# Fitting a minibinder to a bacterial GyrI-like domain

The surface this binder covers spans helices, strands and loops of a bacterial GyrI-like domain-containing protein, and it is rich in aromatic side chains. The binder has 66 residues in two helices, with helix 1 making most of the starting contacts. Nothing here is measured: all structures and outcomes are computed predictions.

Target: MDAAAQGHRIEELPAWTGAGLMIDCPGFDGSGIAAVWEKFSPYIYGGTEHVGIFGISLPLPENAPGFRYWAVMKLRPGQAAPAGLDTVNFPASRFAVWHFHDHPSQLPVHFQDIYNNRLKGAGLASALPWMSMEHYGPDWHDEAAGRFRLDLWIAIS

Starting binder: SIFAIIAFIGQYAYIMQFINDWENNKDNLDPDDEDTKKYKKMYKKLKKDKKKFPDEFIKIFEKLFK

Predicted structure:
């Protein structure tokens, strides 16, 4: 079953702490995000314990045009952040979640379908402030199939 | 690199959320509010001015809006 045919699920997360690196992307210019992931990746592959890897997009302060981006690992309650990473706290939130497993060229089509059709069709609305998350499991780059495997989490009201 | 593709995912997701939010909610906004004017200006820029997107992202974006 491909990602385009799957519906969504609802997830509720209690408040949680992430450890990672942040960059502000004024004017929606995400050109610095790759360098953030390059700096973050040794923490992922260096064996640091975590309960998930996320890319998280948030509003800029004072709703300036653009977004704030975090590359983070979710920590267990009470877990210390690795030295060199910043901590960030996320409030308890409710999400609609769509699974994606396809060639990455299909991600824009998938996102367009979610925002233009699926949220409305399910009677859901994006939360304020806006928050979107990309959840990368251990098999997120399905190299043998030439596909990405990830969950797209949209905070909902 | 693979991280460049991850960067496009995050950037693209938030741009689509911004564009969609404006198009679905503009009639409920006070046109004289300074935040409304700021959002409208950015919306027009993102819909028209592809020069702010990396070339790879623009190719993906154009595929969607052909």

Each variant is made from the incumbent, the best design so far, and compared with it. Edits always name binder residues.

## The start of helix 1

Problem: What do I2L, F3L, I5H and I6L together do to affinity?

Solution: They sharply reduce predicted affinity and are discarded. The original residues pack against target W37, W140 and F148, among others, while the variant has no reliable pose. Reshaping this hydrophobic patch may spoil its fit, but no single edit can be blamed.

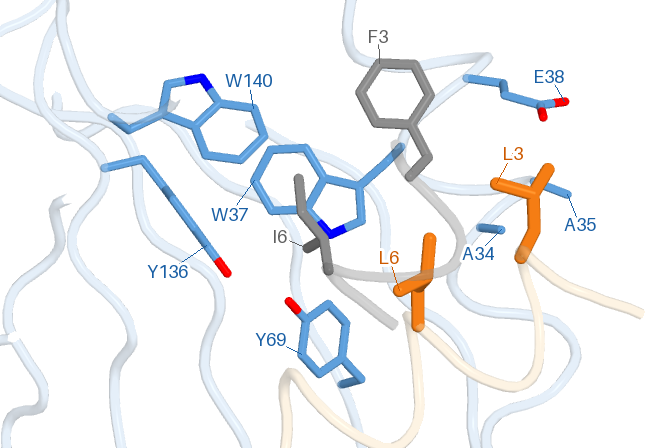
F3L and I6L overlaid on the earlier pose near target W37 and W140, with old side chains gray, new ones orange and target residues blue. The close-ups each come from a single predicted structure, whose polar contacts are dashed; some don't hold up in repeat predictions, and the text doesn't count them.

Problem: How would F3A change engagement with the target?

Solution: It weakens predicted engagement, so F3 stays. The ring covers target A34, W37, E38 and S41. With alanine the pose becomes uncertain, probably because a methyl group cannot fill that space.

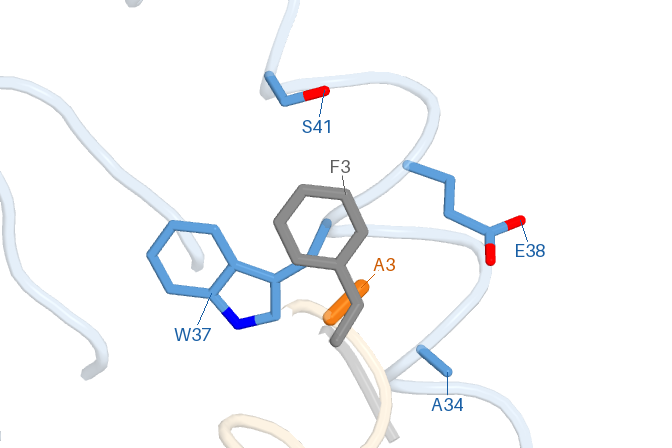
F3A beside target A34, W37, E38 and S41.

## The end of helix 2

Problem: Imagine changing only F65Y. How would affinity compare?

Solution: Predicted affinity is higher, and this variant becomes the incumbent. F65 has no stable contact, whereas tyrosine packs against target H141 and hydrogen-bonds to it, plausibly through the added hydroxyl. Binder I58 also gains contact with target S105.

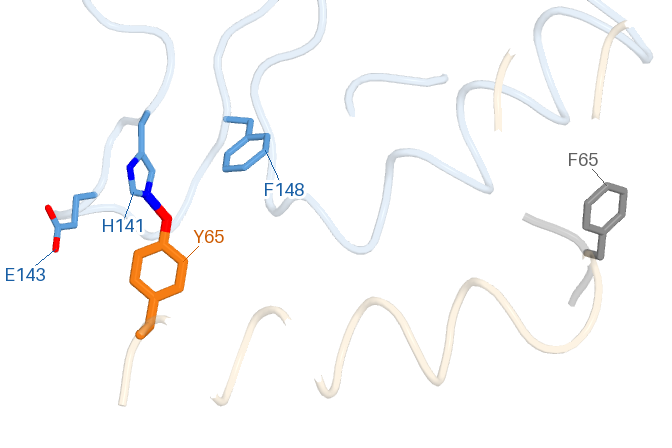
F65Y near target H141, with the old binder overlaid on the new pose.

Problem: Would an I58L variant bind better or worse?

Solution: Neither; predicted binding is about the same, and I58 stays. Both isomers touch target S105, which seems indifferent to their branching.

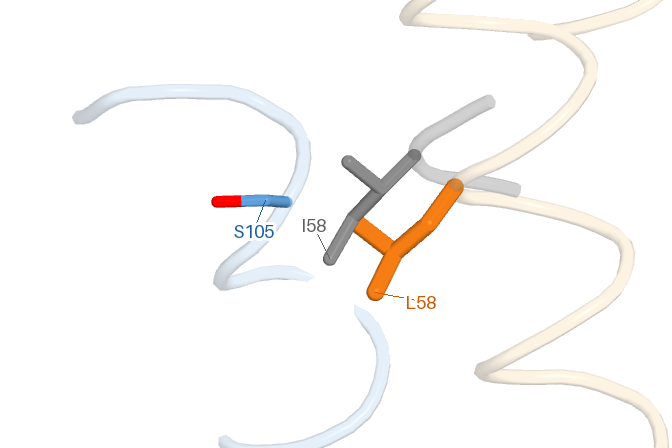
I58L beside target S105.

## Along helix 1

Problem: Is the binder worse after I9R?

Solution: Yes, it is predicted to bind far worse, and the edit is dropped. I9 nestles among target L107, F111, F148 and L150, beside E134. Arginine yields no dependable pose, suggesting that the nearby acid cannot compensate for burying a long, charged chain here.

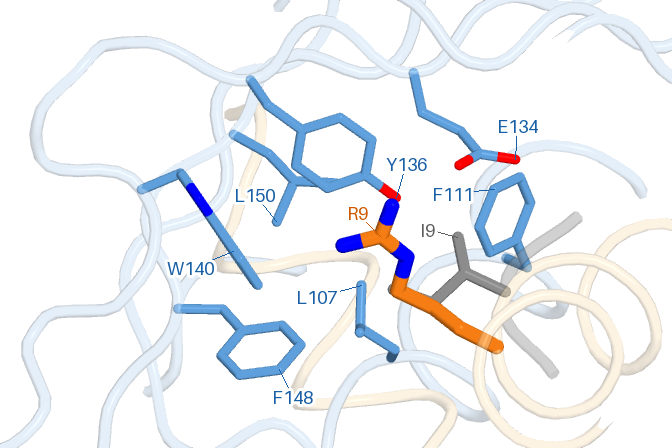
I9R overlaid on the earlier pose among target L107, F111, E134 and L150.

Problem: What does M16D do to affinity?

Solution: It greatly reduces predicted affinity, so M16 remains. Methionine lies against target Q112 and Y115, while the aspartate variant cannot be placed with confidence. A short, charged side chain probably loses that packing and is costly to shield from water.

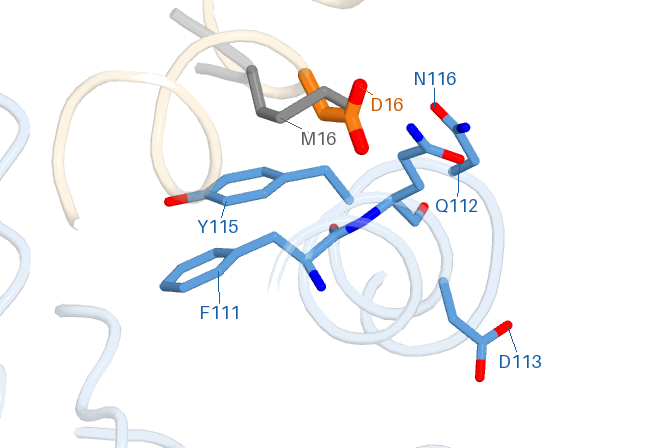
M16D overlaid on the earlier pose near target Q112 and Y115.

Problem: How would A13K change engagement?

Solution: It strengthens predicted engagement and is carried forward. Alanine touches only target F111. Lysine also reaches S132, M133 and L152, hydrogen-bonds to S57 and forms a salt bridge with E134. It appears to fill spare room while delivering its charge to suitable partners.

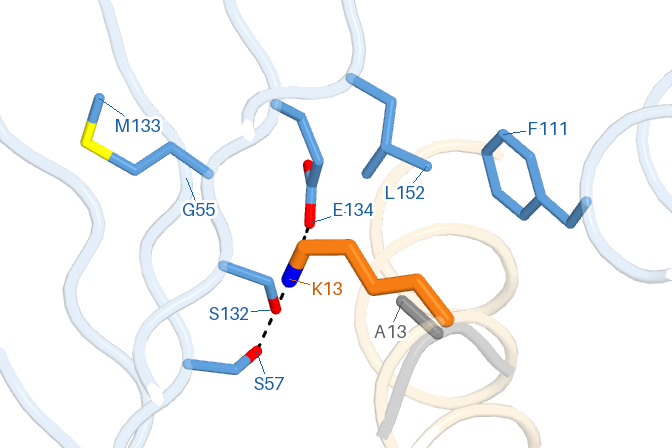
A13K among target S57, F111, E134 and L152.

Problem: Suppose the only difference is F3Y. How does affinity compare?

Solution: Predicted affinity is comparable, and F3 is retained. Tyrosine keeps the same packing and adds a hydrogen bond to target S41. Given the alanine result, the ring's bulk seems to be what counts.

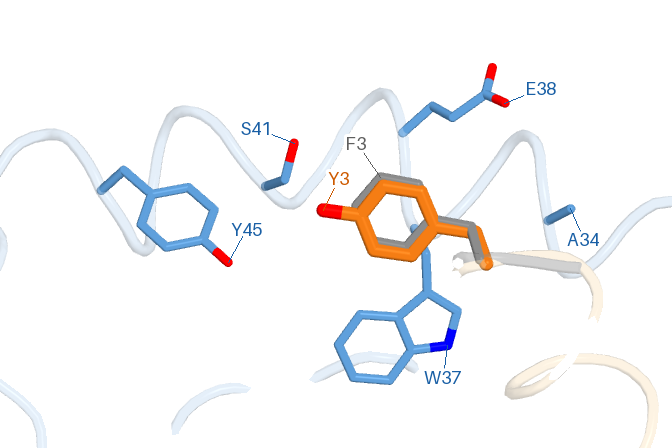
F3Y beside target W37, E38 and S41.

Problem: Does a variant with A7V, K13R, F18L and Y65F bind better or worse?

Solution: Far worse in the prediction, with no trustworthy pose, so none is kept. In the incumbent, A7 meets target I33 and A34, K13 pairs with E134, F18 rests on F28 and W130, and Y65 bonds to H141. Crowding or lost contacts could be responsible, but the edits cannot be separated.

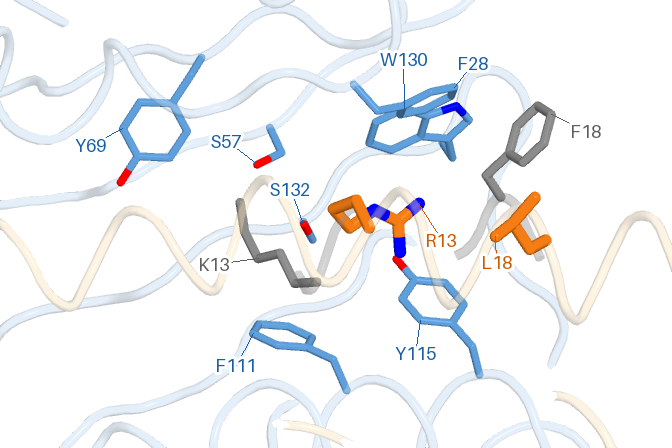
K13R and F18L near target F28, S57, F111 and W130.

## Helix 2 and its neighbors on helix 1

Problem: Is the binder worse after F61L, in helix 2?

Solution: No, it is predicted to bind better, giving a new incumbent. Phenylalanine touches target H103, P104 and F148; leucine touches P104 and S105. The smaller side chain may let the binder settle differently: its F8 gains contact with target P108 and its Y14 bonds to the backbone of target W130, although some other contacts disappear.

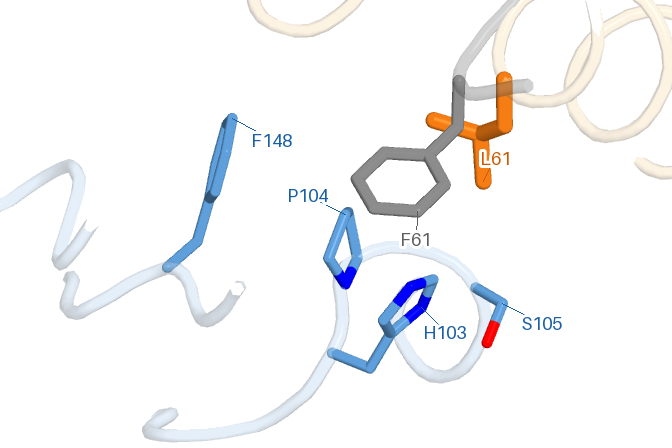
F61L near target H103, P104, S105 and F148.

Problem: What does D35T, in helix 2, do to affinity?

Solution: It leaves predicted affinity essentially alone and is not adopted. Either residue merely grazes target N63, so the charge here probably matters little.

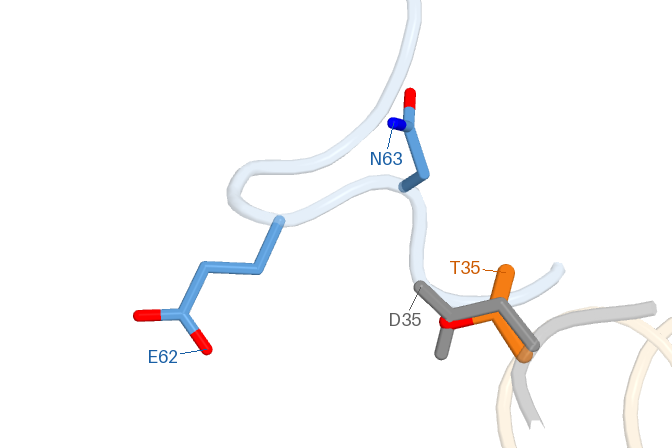
D35T near target E62 and N63.

Problem: How would D21A, late in helix 1, change engagement?

Solution: Predicted engagement is about unchanged, and D21 stays. Alanine loses a hydrogen bond to target W130 but still packs against it. That bond looks dispensable, or is offset by small gains elsewhere.

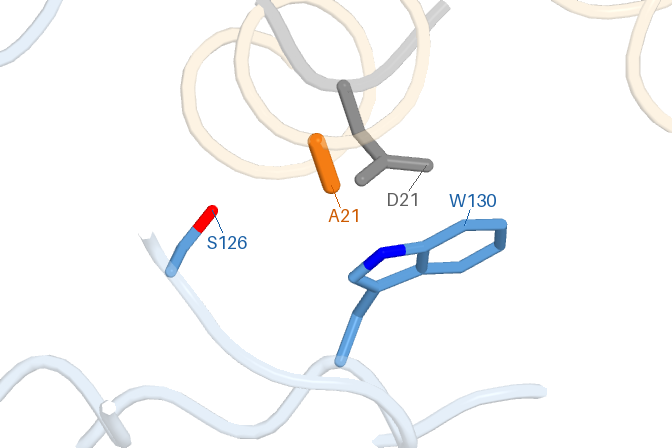
D21A near target S126 and W130.

Problem: Picture F8Y alone, in helix 1. How would affinity compare?

Solution: Predicted affinity is lower, so F8 remains. Tyrosine loses the contact with target P108, and binder G10 loses its backbone hydrogen bonds to target S57 and E134. Accommodating the hydroxyl may nudge the helix out of position.

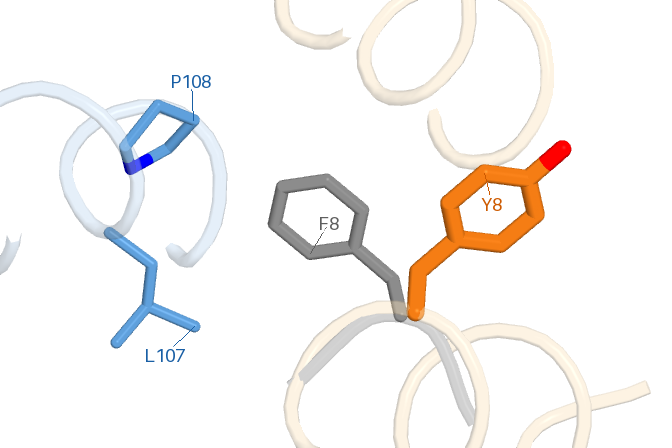
F8Y near target L107 and P108.

Problem: Would I6L on its own bind better or worse?

Solution: Neither, as modelled, and I6 stays. Both helix 1 side chains pack against target W37, Y136 and W140. This aromatic patch seems to accept either shape, so I6L alone is unlikely to explain the first variant's loss.

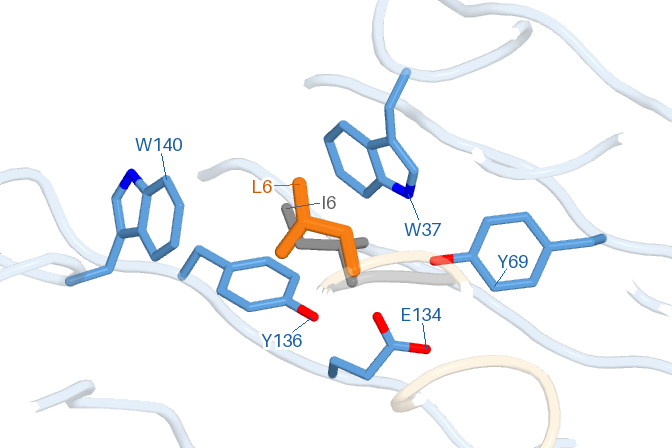
I6L beside target W37, Y136 and W140.

Problem: Is the binder worse after Y12F, L46Q, K50E and I58T together?

Solution: No, predicted binding improves, and all four enter the incumbent. On helix 1, F12 keeps tyrosine's packing on target P108 and F111 and touches Q112 without the old hydrogen bond. On helix 2, E50 bonds to target Q112 where lysine had no lasting contact, Q46 touches F28 as leucine did, and T58 lets go of S105. Target Q112 may profit from changing partners, but no edit can claim the gain alone.

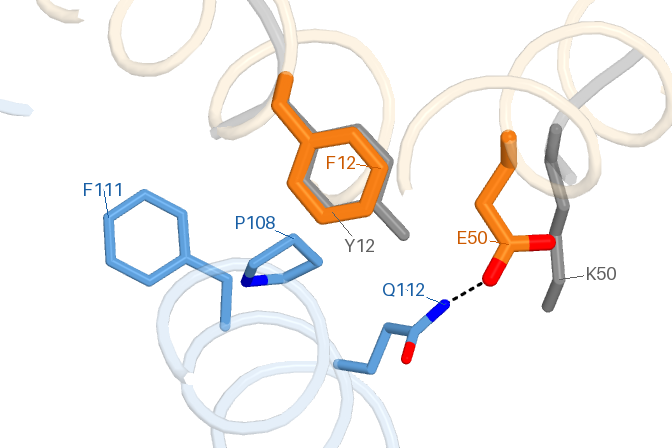
Y12F and K50E near target P108, F111 and Q112.

Problem: What does N20S, in helix 1, do to affinity?

Solution: Predicted affinity holds steady, and N20 is retained. Both residues touch target Y115 and hydrogen-bond to its backbone, so either small polar group appears adequate.

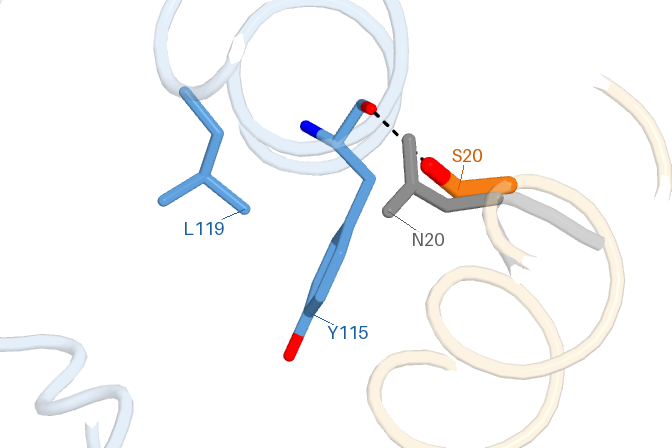
N20S near target Y115 and L119.

Problem: How would F57Y, in helix 2, change engagement?

Solution: It leaves predicted engagement much the same and is not kept. Tyrosine still packs on target P104 and P108, trades L107 for S105, and bonds to the P104 backbone. The new bond may only repay the cost of removing water from the hydroxyl.

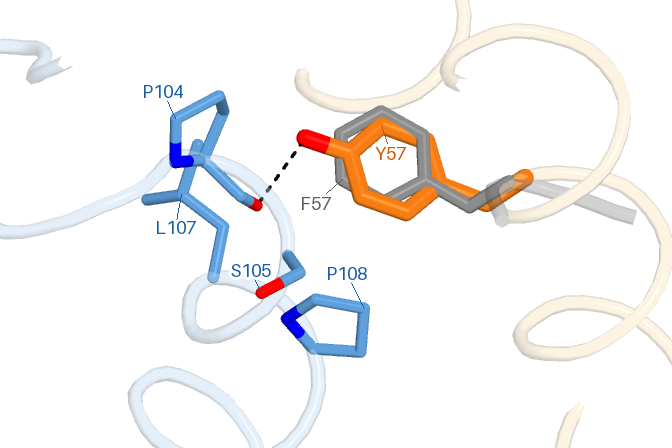
F57Y beside target P104, S105, L107 and P108.

Problem: Imagine changing only M42Q, in helix 2. How would affinity compare?

Solution: Predicted affinity is lower, so M42 stays. Both residues touch target F28 and P65, so the contacts do not explain the drop. A polar amide may suit these nonpolar rings less well than methionine does.

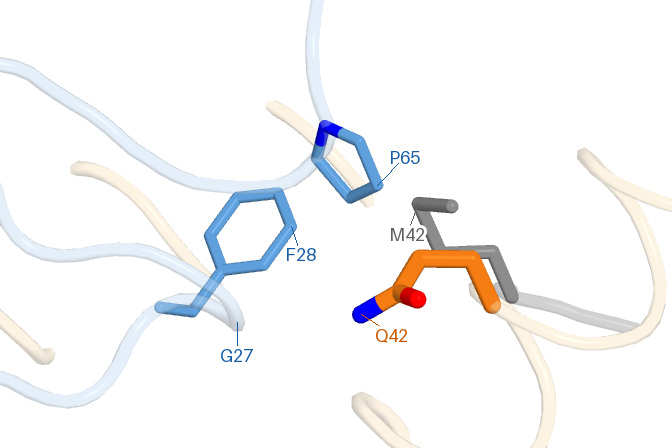
M42Q near target G27, F28 and P65.

## The whole interface

The best design carries Y12F, A13K, L46Q, K50E, I58T, F61L and F65Y, and is predicted to bind far better than the start, with a confidently modelled interface.

Final binder: SIFAIIAFIGQFKYIMQFINDWENNKDNLDPDDEDTKKYKKMYKKQKKDEKKFPDEFTKILEKLYK

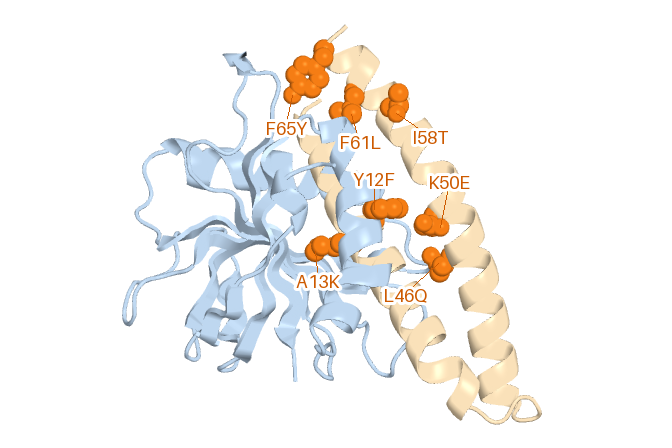
The final complex, with the target pale blue, the binder pale orange and the changed side chains as orange spheres.

The predictions favor a largely hydrophobic helix 1: an aromatic ring at binder position 3, isoleucine or leucine at 6, phenylalanine at 8, isoleucine at 9 and methionine at 16. Lysine suits position 13, where it reaches target S57 and E134. Binder Y14 and F18 also cover target F28 and W130, though neither is tested alone.

On helix 2, they favor methionine at 42, leucine at 61 and tyrosine at 65, with Q46, E50 and T58 supported only as a group with F12. Positions 20, 21, 35 and 57 tolerate the alternatives tried, and an extra hydrogen bond is no guarantee of a gain. The changes to avoid, on these predictions, are alanine at 3, a hydroxyl on the ring at 8, glutamine at 42 and, above all, arginine at 9 or aspartate at 16.